User: The target is human T cell receptor beta variable 16: EEVAQTPKHLVRGEGQKAKLYCAPIKGHSYVFWYQQVLKNEFKFLISFQNENVFDETGMPKERFSAKCLPNSPCSLEIQATKLEDSAVYFCASSQ
The starting antibody Fv is: VH: QVQLQQSGAELAKPGASVNLSCKASGYNLFISPIHWVKQRPGQGLEWIGYIHAILGKTSYNQQFKDKATLTADKSSSTAYMQLSRLTYEDSSVYYCARRDNTRGTNDQFMGVWGTGTTVTVSS VL: DVLMTQIPLSLPVSLGDQASISCRSSQNLLDSDGNNYLEWYLQKPGQSPKLLIYKGSNRASGVPDRFSGSGSGTDFTLKISRVEAEDLGVYYCFQRLHSPYTFGSGTKLEIK

Predicted complex (target, then binder):
Amino acid sequence: EEVAQTPKHLVRGEGQKAKLYCAPIKGHSYVFWYQQVLKNEFKFLISFQNENVFDETGMPKERFSAKCLPNSPCSLEIQATKLEDSAVYFCASSQ
Amino acid sequence: QVQLQQSGAELAKPGASVNLSCKASGYNLFISPIHWVKQRPGQGLEWIGYIHAILGKTSYNQQFKDKATLTADKSSSTAYMQLSRLTYEDSSVYYCARRDNTRGTNDQFMGVWGTGTTVTVSS
Amino acid sequence: DVLMTQIPLSLPVSLGDQASISCRSSQNLLDSDGNNYLEWYLQKPGQSPKLLIYKGSNRASGVPDRFSGSGSGTDFTLKISRVEAEDLGVYYCFQRLHSPYTFGSGTKLEIK
Repeated sequence: EEVAQTPKHLVRGEGQKAKLYCAPIKGHSYVFWYQQVLKNEFKFLISFQNENVFDETGMPKERFSAKCLPNSPCSLEIQATKLEDSAVYFCASSQ
Repeated sequence: QVQLQQSGAELAKPGASVNLSCKASGYNLFISPIHWVKQRPGQGLEWIGYIHAILGKTSYNQQFKDKATLTADKSSSTAYMQLSRLTYEDSSVYYCARRDNTRGTNDQFMGVWGTGTTVTVSS
Repeated sequence: DVLMTQIPLSLPVSLGDQASISCRSSQNLLDSDGNNYLEWYLQKPGQSPKLLIYKGSNRASGVPDRFSGSGSGTDFTLKISRVEAEDLGVYYCFQRLHSPYTFGSGTKLEIK
């Protein structure tokens, strides 16, 4: 089983919307979103199995949303970004 | 509180190797690193390192880099630590631990612990 | 490596007493994000460690409010307002800002 990671996305908390995309490798059914909080620490946000949320225990209660649609990249969206949202974000996919 | 399941006690001779296991449930438990911690009898705790099975990352305390090898098998939801070239100083209880990822507790770095595995190195 | 110094090493108490445990770090644990990467753990006899306090002052899930953490940077304190029998064991501070992550030497809380 192989895990693939997407390019990292830098978000700056400047009050505007940030929308990030992730295209999992063909054949991968799981997608995981992470926030990098330290050089070697990755805070889990949300995971999907195909289009369905698998685990959302890491998602902030407000302003964050995510979705995966058929034939579209998965997305993570942060409304009205705040300074505390400033971080590097990325997703990983696996079979 | 939920605890991680760890393999049973090990008795080994100096120079041998042992393989310790720590079971985690599915992707929910592997979404965060599995940490390993050593505790010698009557002594404090030492962080050995972690493995992040989903991201394919490992990190080791340099003190243990040549002693411990961390691996994971996602299909069986099991993390492993191999201890090699055992000496009497490796006699200890070894714990695995991970972050508690439930809402409101996602900042609890090692909020879930295993039951510990005792390794005894003896001639 | 970051040295974590705990005082006292042994703390005999009577049930109902206040208890206070100090932890000093050889390096600053306050990151530029405004968080202290300092945790407190309790290990009861014969048990695995249990997380009590994270980020210096936040109680972990299920931890009674008689436990409180305070301090910042290099100096941290754990207080127990009314010690109960279930609080006995060894308390460890732990830093996770600087690799390798390190524990303090431990403070044994015991009945005098």
How does it sit?

Advisor: Every structure and effect on binding described here comes from computation, not experiment. Numbering is sequential along each chain; H: and L: mark the antibody's heavy and light chains, and target residues have no prefix.

H:Ile31, H:His52, H:Ile54, H:Leu55 and H:Lys57 cover an aromatic surface made of Phe32, Tyr34, Phe42, Phe44 and Phe90. In CDR-H3, H:Arg103 pairs with Glu56 and H:Asp107 rests against Lys43. L:Tyr37 and L:Leu97 touch Leu38, while L:Arg96 forms a salt bridge with Glu41.

User: What does H:N101T/H:T102V do?

Advisor: It is predicted to impair binding. Both original CDR-H3 residues only graze Thr57, and the design has no reliable pose, so contacts do not explain the loss.

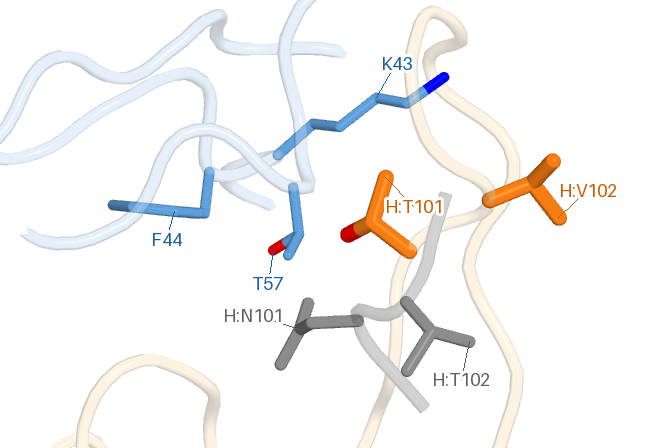
H:N101T/H:T102V is overlaid on the earlier pose near Lys43, Phe44 and Thr57, with old side chains gray, new ones orange and target residues blue. These views use one predicted model apiece and draw its polar contacts as dashes; the text follows the consensus of the predictions, so the two can differ.

User: And H:A53S/L:Y37K?

Advisor: Computed binding goes down sharply. H:Ala53 hardly reaches Val3, but L:Tyr37 lies against Leu38. The new pose is uncertain; a charged lysine may be a poor partner for leucine, though the serine could contribute.

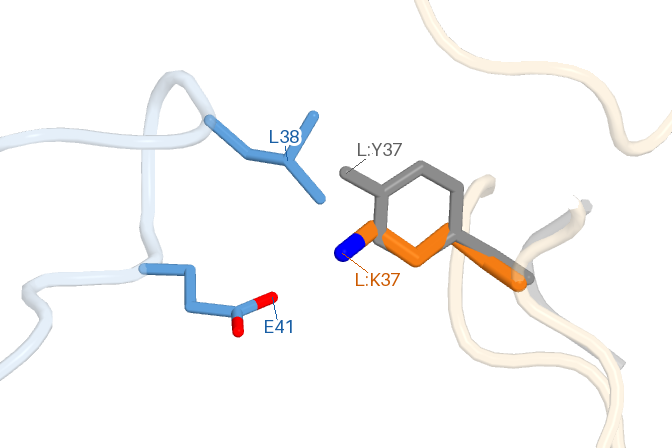
L:Y37K is overlaid on the earlier pose beside Leu38 and Glu41.

User: How about H:N28H/H:N106E?

Advisor: The predicted effect is negative. The asparagines only brush Phe54 and Lys43, respectively. Glutamate might seem suited to a nearby lysine, but no dependable pose shows such a pairing.

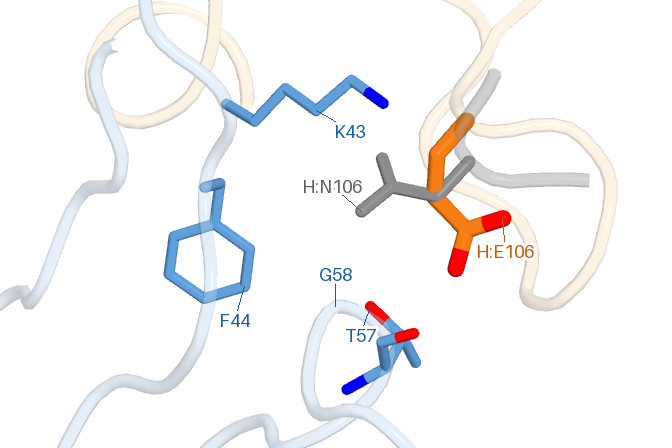
H:N106E is shown with Lys43, Phe44, Thr57 and Gly58.

User: What happens with H:I54P/H:L55W?

Advisor: This design is expected to reduce affinity greatly. H:Ile54 rests on Phe32, while H:Leu55 nestles against Tyr34, Phe42 and Phe90 and hydrogen-bonds to Gln5 through its backbone. The new placement is unresolved, but proline could distort CDR-H2 and tryptophan could crowd the site.

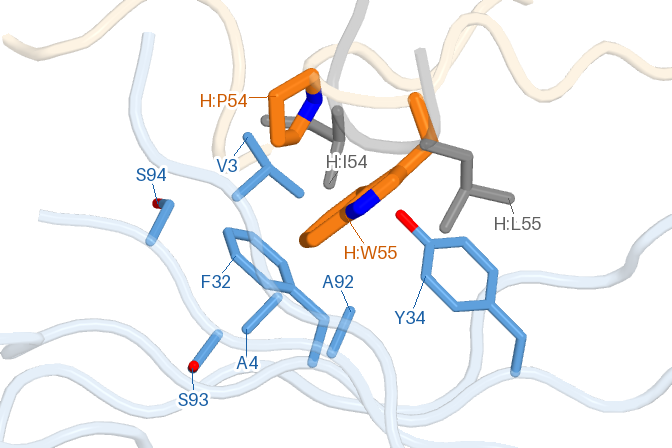
H:I54P/H:L55W is shown with Val3, Phe32, Tyr34 and Ala92.

User: What about H:R103A/H:F109Y?

Advisor: Computed binding is essentially unchanged. Alanine gives up the Glu56 salt bridge and the contact with Thr57, and neither residue at H:109 engages the target consistently. That bridge seems dispensable, unless the tyrosine compensates indirectly.

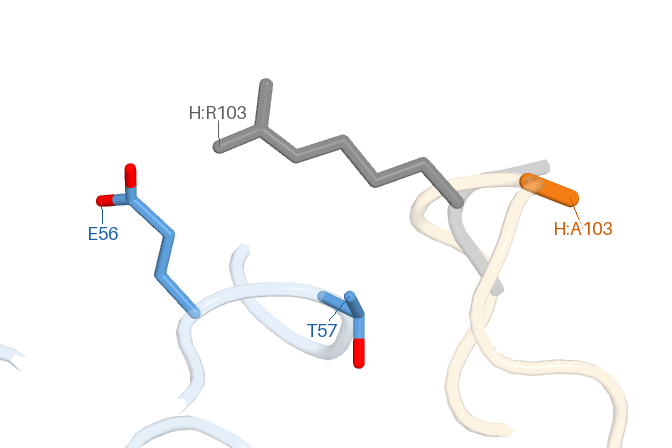
H:R103A is shown with Glu56 and Thr57.

User: And H:I31Y/H:N106G?

Advisor: The predicted effect is neutral. Tyrosine keeps the packing on Phe32 and Phe44 and reaches Asp55, but loses the backbone hydrogen bond to Tyr34, perhaps an even trade. Glycine, like the asparagine, only skims Lys43.

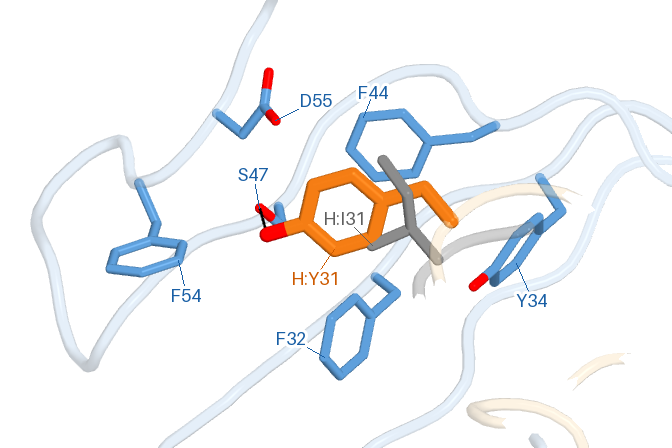
H:I31Y is shown with Phe32, Tyr34, Phe44 and Asp55.

User: How does H:R99A/L:R96S fare?

Advisor: It is predicted to diminish binding severely. H:Arg99 has no stable target contact, whereas L:Arg96 pairs with Glu41. Removing positive charge near that glutamate may be costly, but the pose is uncertain and neither substitution is tested alone.

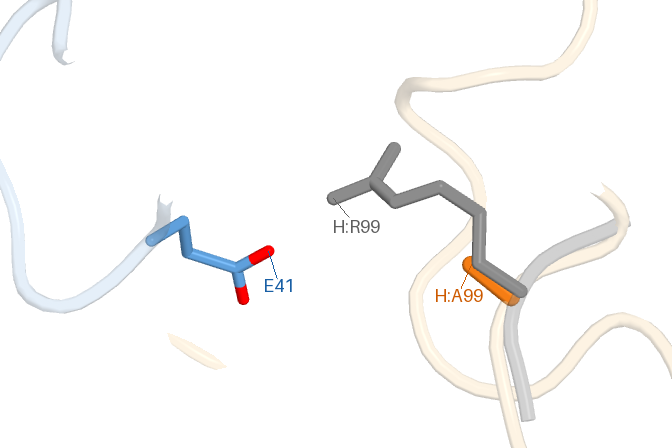
H:R99A is shown with Glu41.

User: What does H:A53I/L:L97I do?

Advisor: Computed binding goes down, and no clear pose emerges. Isoleucine adds bulk where H:Ala53 grazes Val3 and shifts the branching where L:Leu97 meets Leu38. Either change of shape might fit poorly.

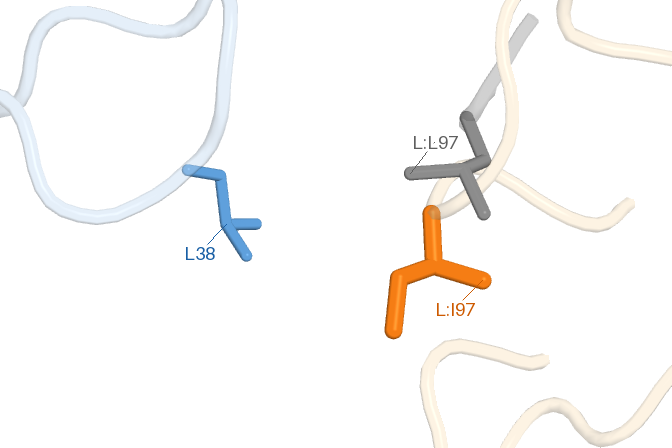
L:L97I is shown with Leu38.

User: And H:Y50N/H:R99Q?

Advisor: The pair is expected to reduce affinity. H:Tyr50 hydrogen-bonds to the backbone of Asn40, which the shorter asparagine may not reach. H:Arg99 again loses its charge, although no trustworthy pose shows what follows.

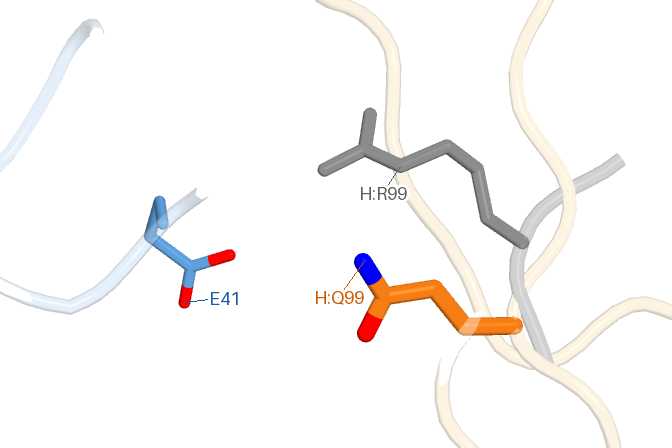
H:R99Q is shown with Glu41.

User: How about H:K57V/H:D107V?

Advisor: The predicted effect is negative. H:Lys57 lies along Phe42 and H:Asp107 against Lys43. The design cannot be placed reliably, but valine lacks both the lysine's reach and the aspartate's complementary charge.

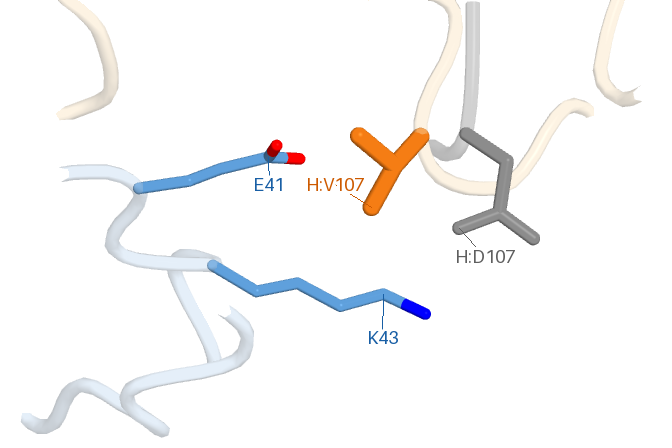
H:D107V is overlaid on the earlier pose beside Glu41 and Lys43.

User: What happens with H:N101I/H:F109G?

Advisor: It is predicted to impair binding, and its pose is unsettled. H:Asn101 only brushes Thr57 and H:Phe109 has no lasting target contact, so the cause may be internal, such as glycine loosening CDR-H3.

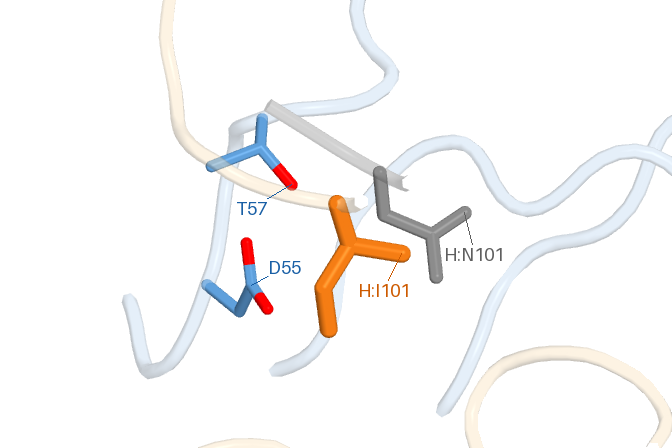
H:N101I is overlaid on the earlier pose beside Asp55 and Thr57.

User: And H:I31M/H:Y50E?

Advisor: Computed binding goes down. The substitutions replace the isoleucine on Phe32 and Phe44 and the tyrosine bonded to Asn40. Without a firm pose, glutamate's charge near Glu41 is only a possible cause.

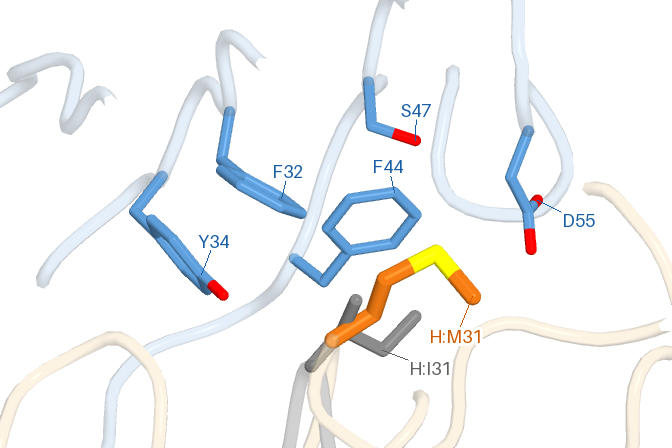
H:I31M is shown with Phe32, Tyr34, Phe44 and Asp55.

User: What about H:I31L/H:F109L?

Advisor: This design is predicted to diminish binding and has no convincing pose. Leucine may fit Phe32 and Phe44 less well than isoleucine or tyrosine. Alternatively, H:109 may need a ring, since designs with glycine or leucine there lose ground while the one with tyrosine holds level.

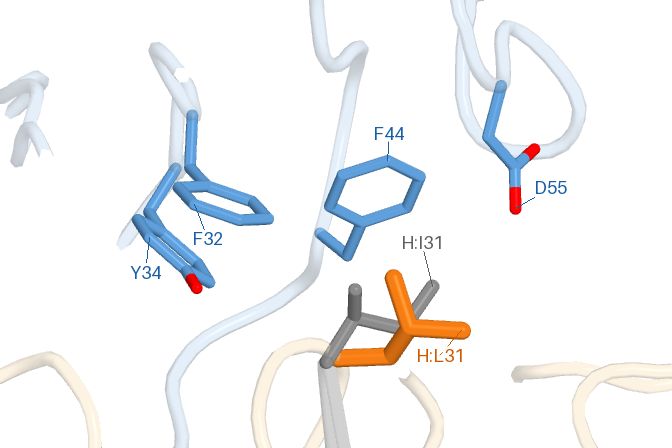
H:I31L is shown with Phe32, Tyr34, Phe44 and Asp55.

User: How does H:Q108Y/L:D31Y fare?

Advisor: It is predicted to boost binding greatly and replaces the starting design as the incumbent. L:Asp31 hardly meets Leu38, whereas tyrosine packs against both Val37 and Leu38, plausibly because a ring suits these nonpolar side chains better than a charge does. Neither residue at H:108 holds a target contact, though an indirect contribution is possible.

Elsewhere, H:Pro33, H:Tyr50 and H:His52 gain packing on Phe42, while H:Arg103 leaves Thr57 and L:Arg96 loses its bridge to Glu41.

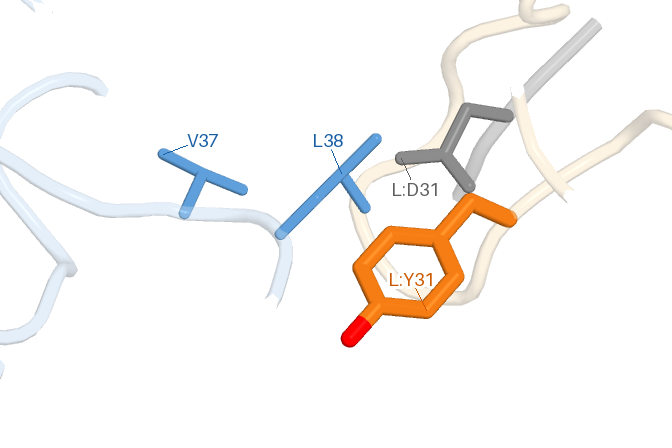
L:D31Y is shown with Val37 and Leu38.

User: What does H:H52L/H:T105S do on that background?

Advisor: It is expected to enhance affinity and becomes the incumbent. Histidine touches Tyr34 and Phe42; leucine keeps only Phe42. However, H:Ile54 now reaches Tyr34, H:Phe30 settles on Phe32, and H:Tyr27 hydrogen-bonds to Ser47. H:105 stays free of stable target contacts, so the gain may come from the neighboring loops seating better around leucine, though the substitutions are not separated.

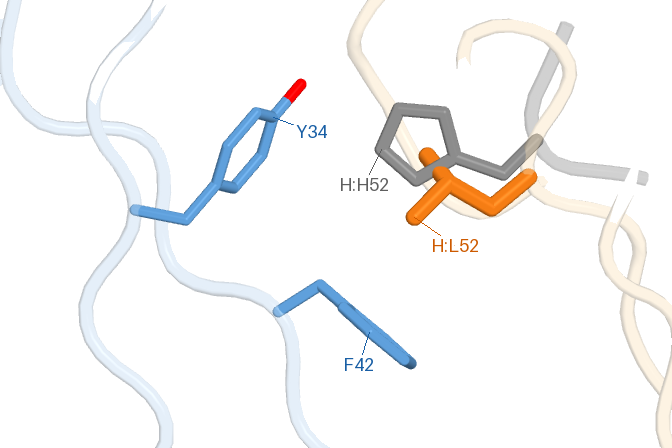
H:H52L is shown with Tyr34 and Phe42.

User: And H:Y50V/H:N101K?

Advisor: Against the incumbent, the predicted effect is negative. Valine still packs on Asn40 and Phe42 but cannot make tyrosine's hydrogen bond to Asn40. H:Asn101 rests on Phe44 in the incumbent, whereas lysine only grazes Asp55 and Thr57. H:Tyr27 also loses Ser47, Phe54 and Asp55. These losses apparently outweigh new packing by H:Trp47 on Asn40 and by H:Leu52 and H:Leu55 on Tyr34.

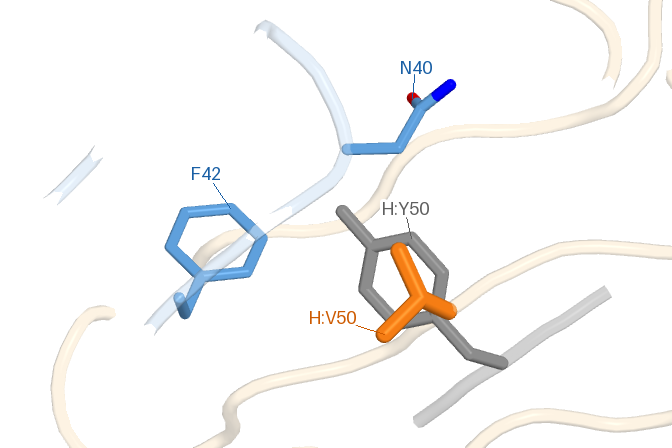
H:Y50V is shown with Asn40 and Phe42.

User: Which design is best overall?

Advisor: The incumbent carrying H:H52L/H:T105S/H:Q108Y/L:D31Y, which has a confidently modelled interface and far better predicted binding than the start.

Its sequence is: VH: QVQLQQSGAELAKPGASVNLSCKASGYNLFISPIHWVKQRPGQGLEWIGYILAILGKTSYNQQFKDKATLTADKSSSTAYMQLSRLTYEDSSVYYCARRDNTRGSNDYFMGVWGTGTTVTVSS VL: DVLMTQIPLSLPVSLGDQASISCRSSQNLLYSDGNNYLEWYLQKPGQSPKLLIYKGSNRASGVPDRFSGSGSGTDFTLKISRVEAEDLGVYYCFQRLHSPYTFGSGTKLEIK

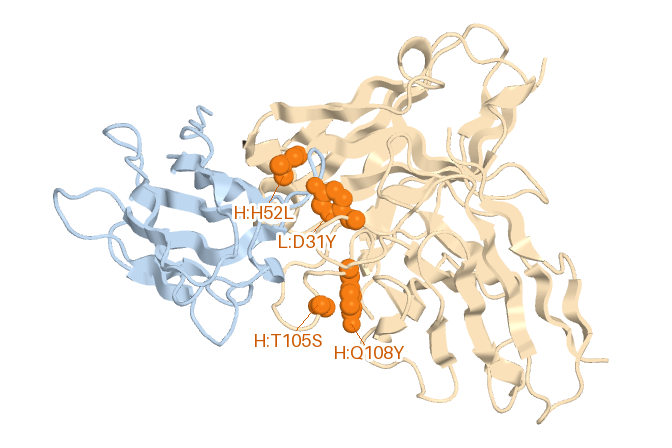
The whole final complex is shown with the target pale blue, the binder pale orange and the side chains that differ from the start as orange spheres.

User: What does this target want from a binder?

Advisor: The predictions favor nonpolar coverage of its aromatic face: H:Phe30, H:Ile31 and H:Ile54 on Phe32, and H:Pro33, H:Leu52, H:Leu55 and the long H:Lys57 side chain on Phe42. Tyrosine appears tolerated at H:31. They also favor rings and a leucine around Leu38, supplied by L:Tyr31, L:Tyr37 and L:Leu97.

Polar partners complete the modelled interface. H:Tyr27 hydrogen-bonds to Ser47 and Asp55, H:Tyr50 to Asn40, and H:Asp107 pairs with Lys43. Glu41 forms salt bridges with H:Arg99 and, once again in the final design, L:Arg96.

Because every substitution comes with a partner, individual blame is tentative. Still, the predictions argue against charge beside Leu38, proline and tryptophan at H:54 and H:55, removing the arginines near Glu41, replacing H:Tyr50 or H:Asn101, and losing the ring at H:109.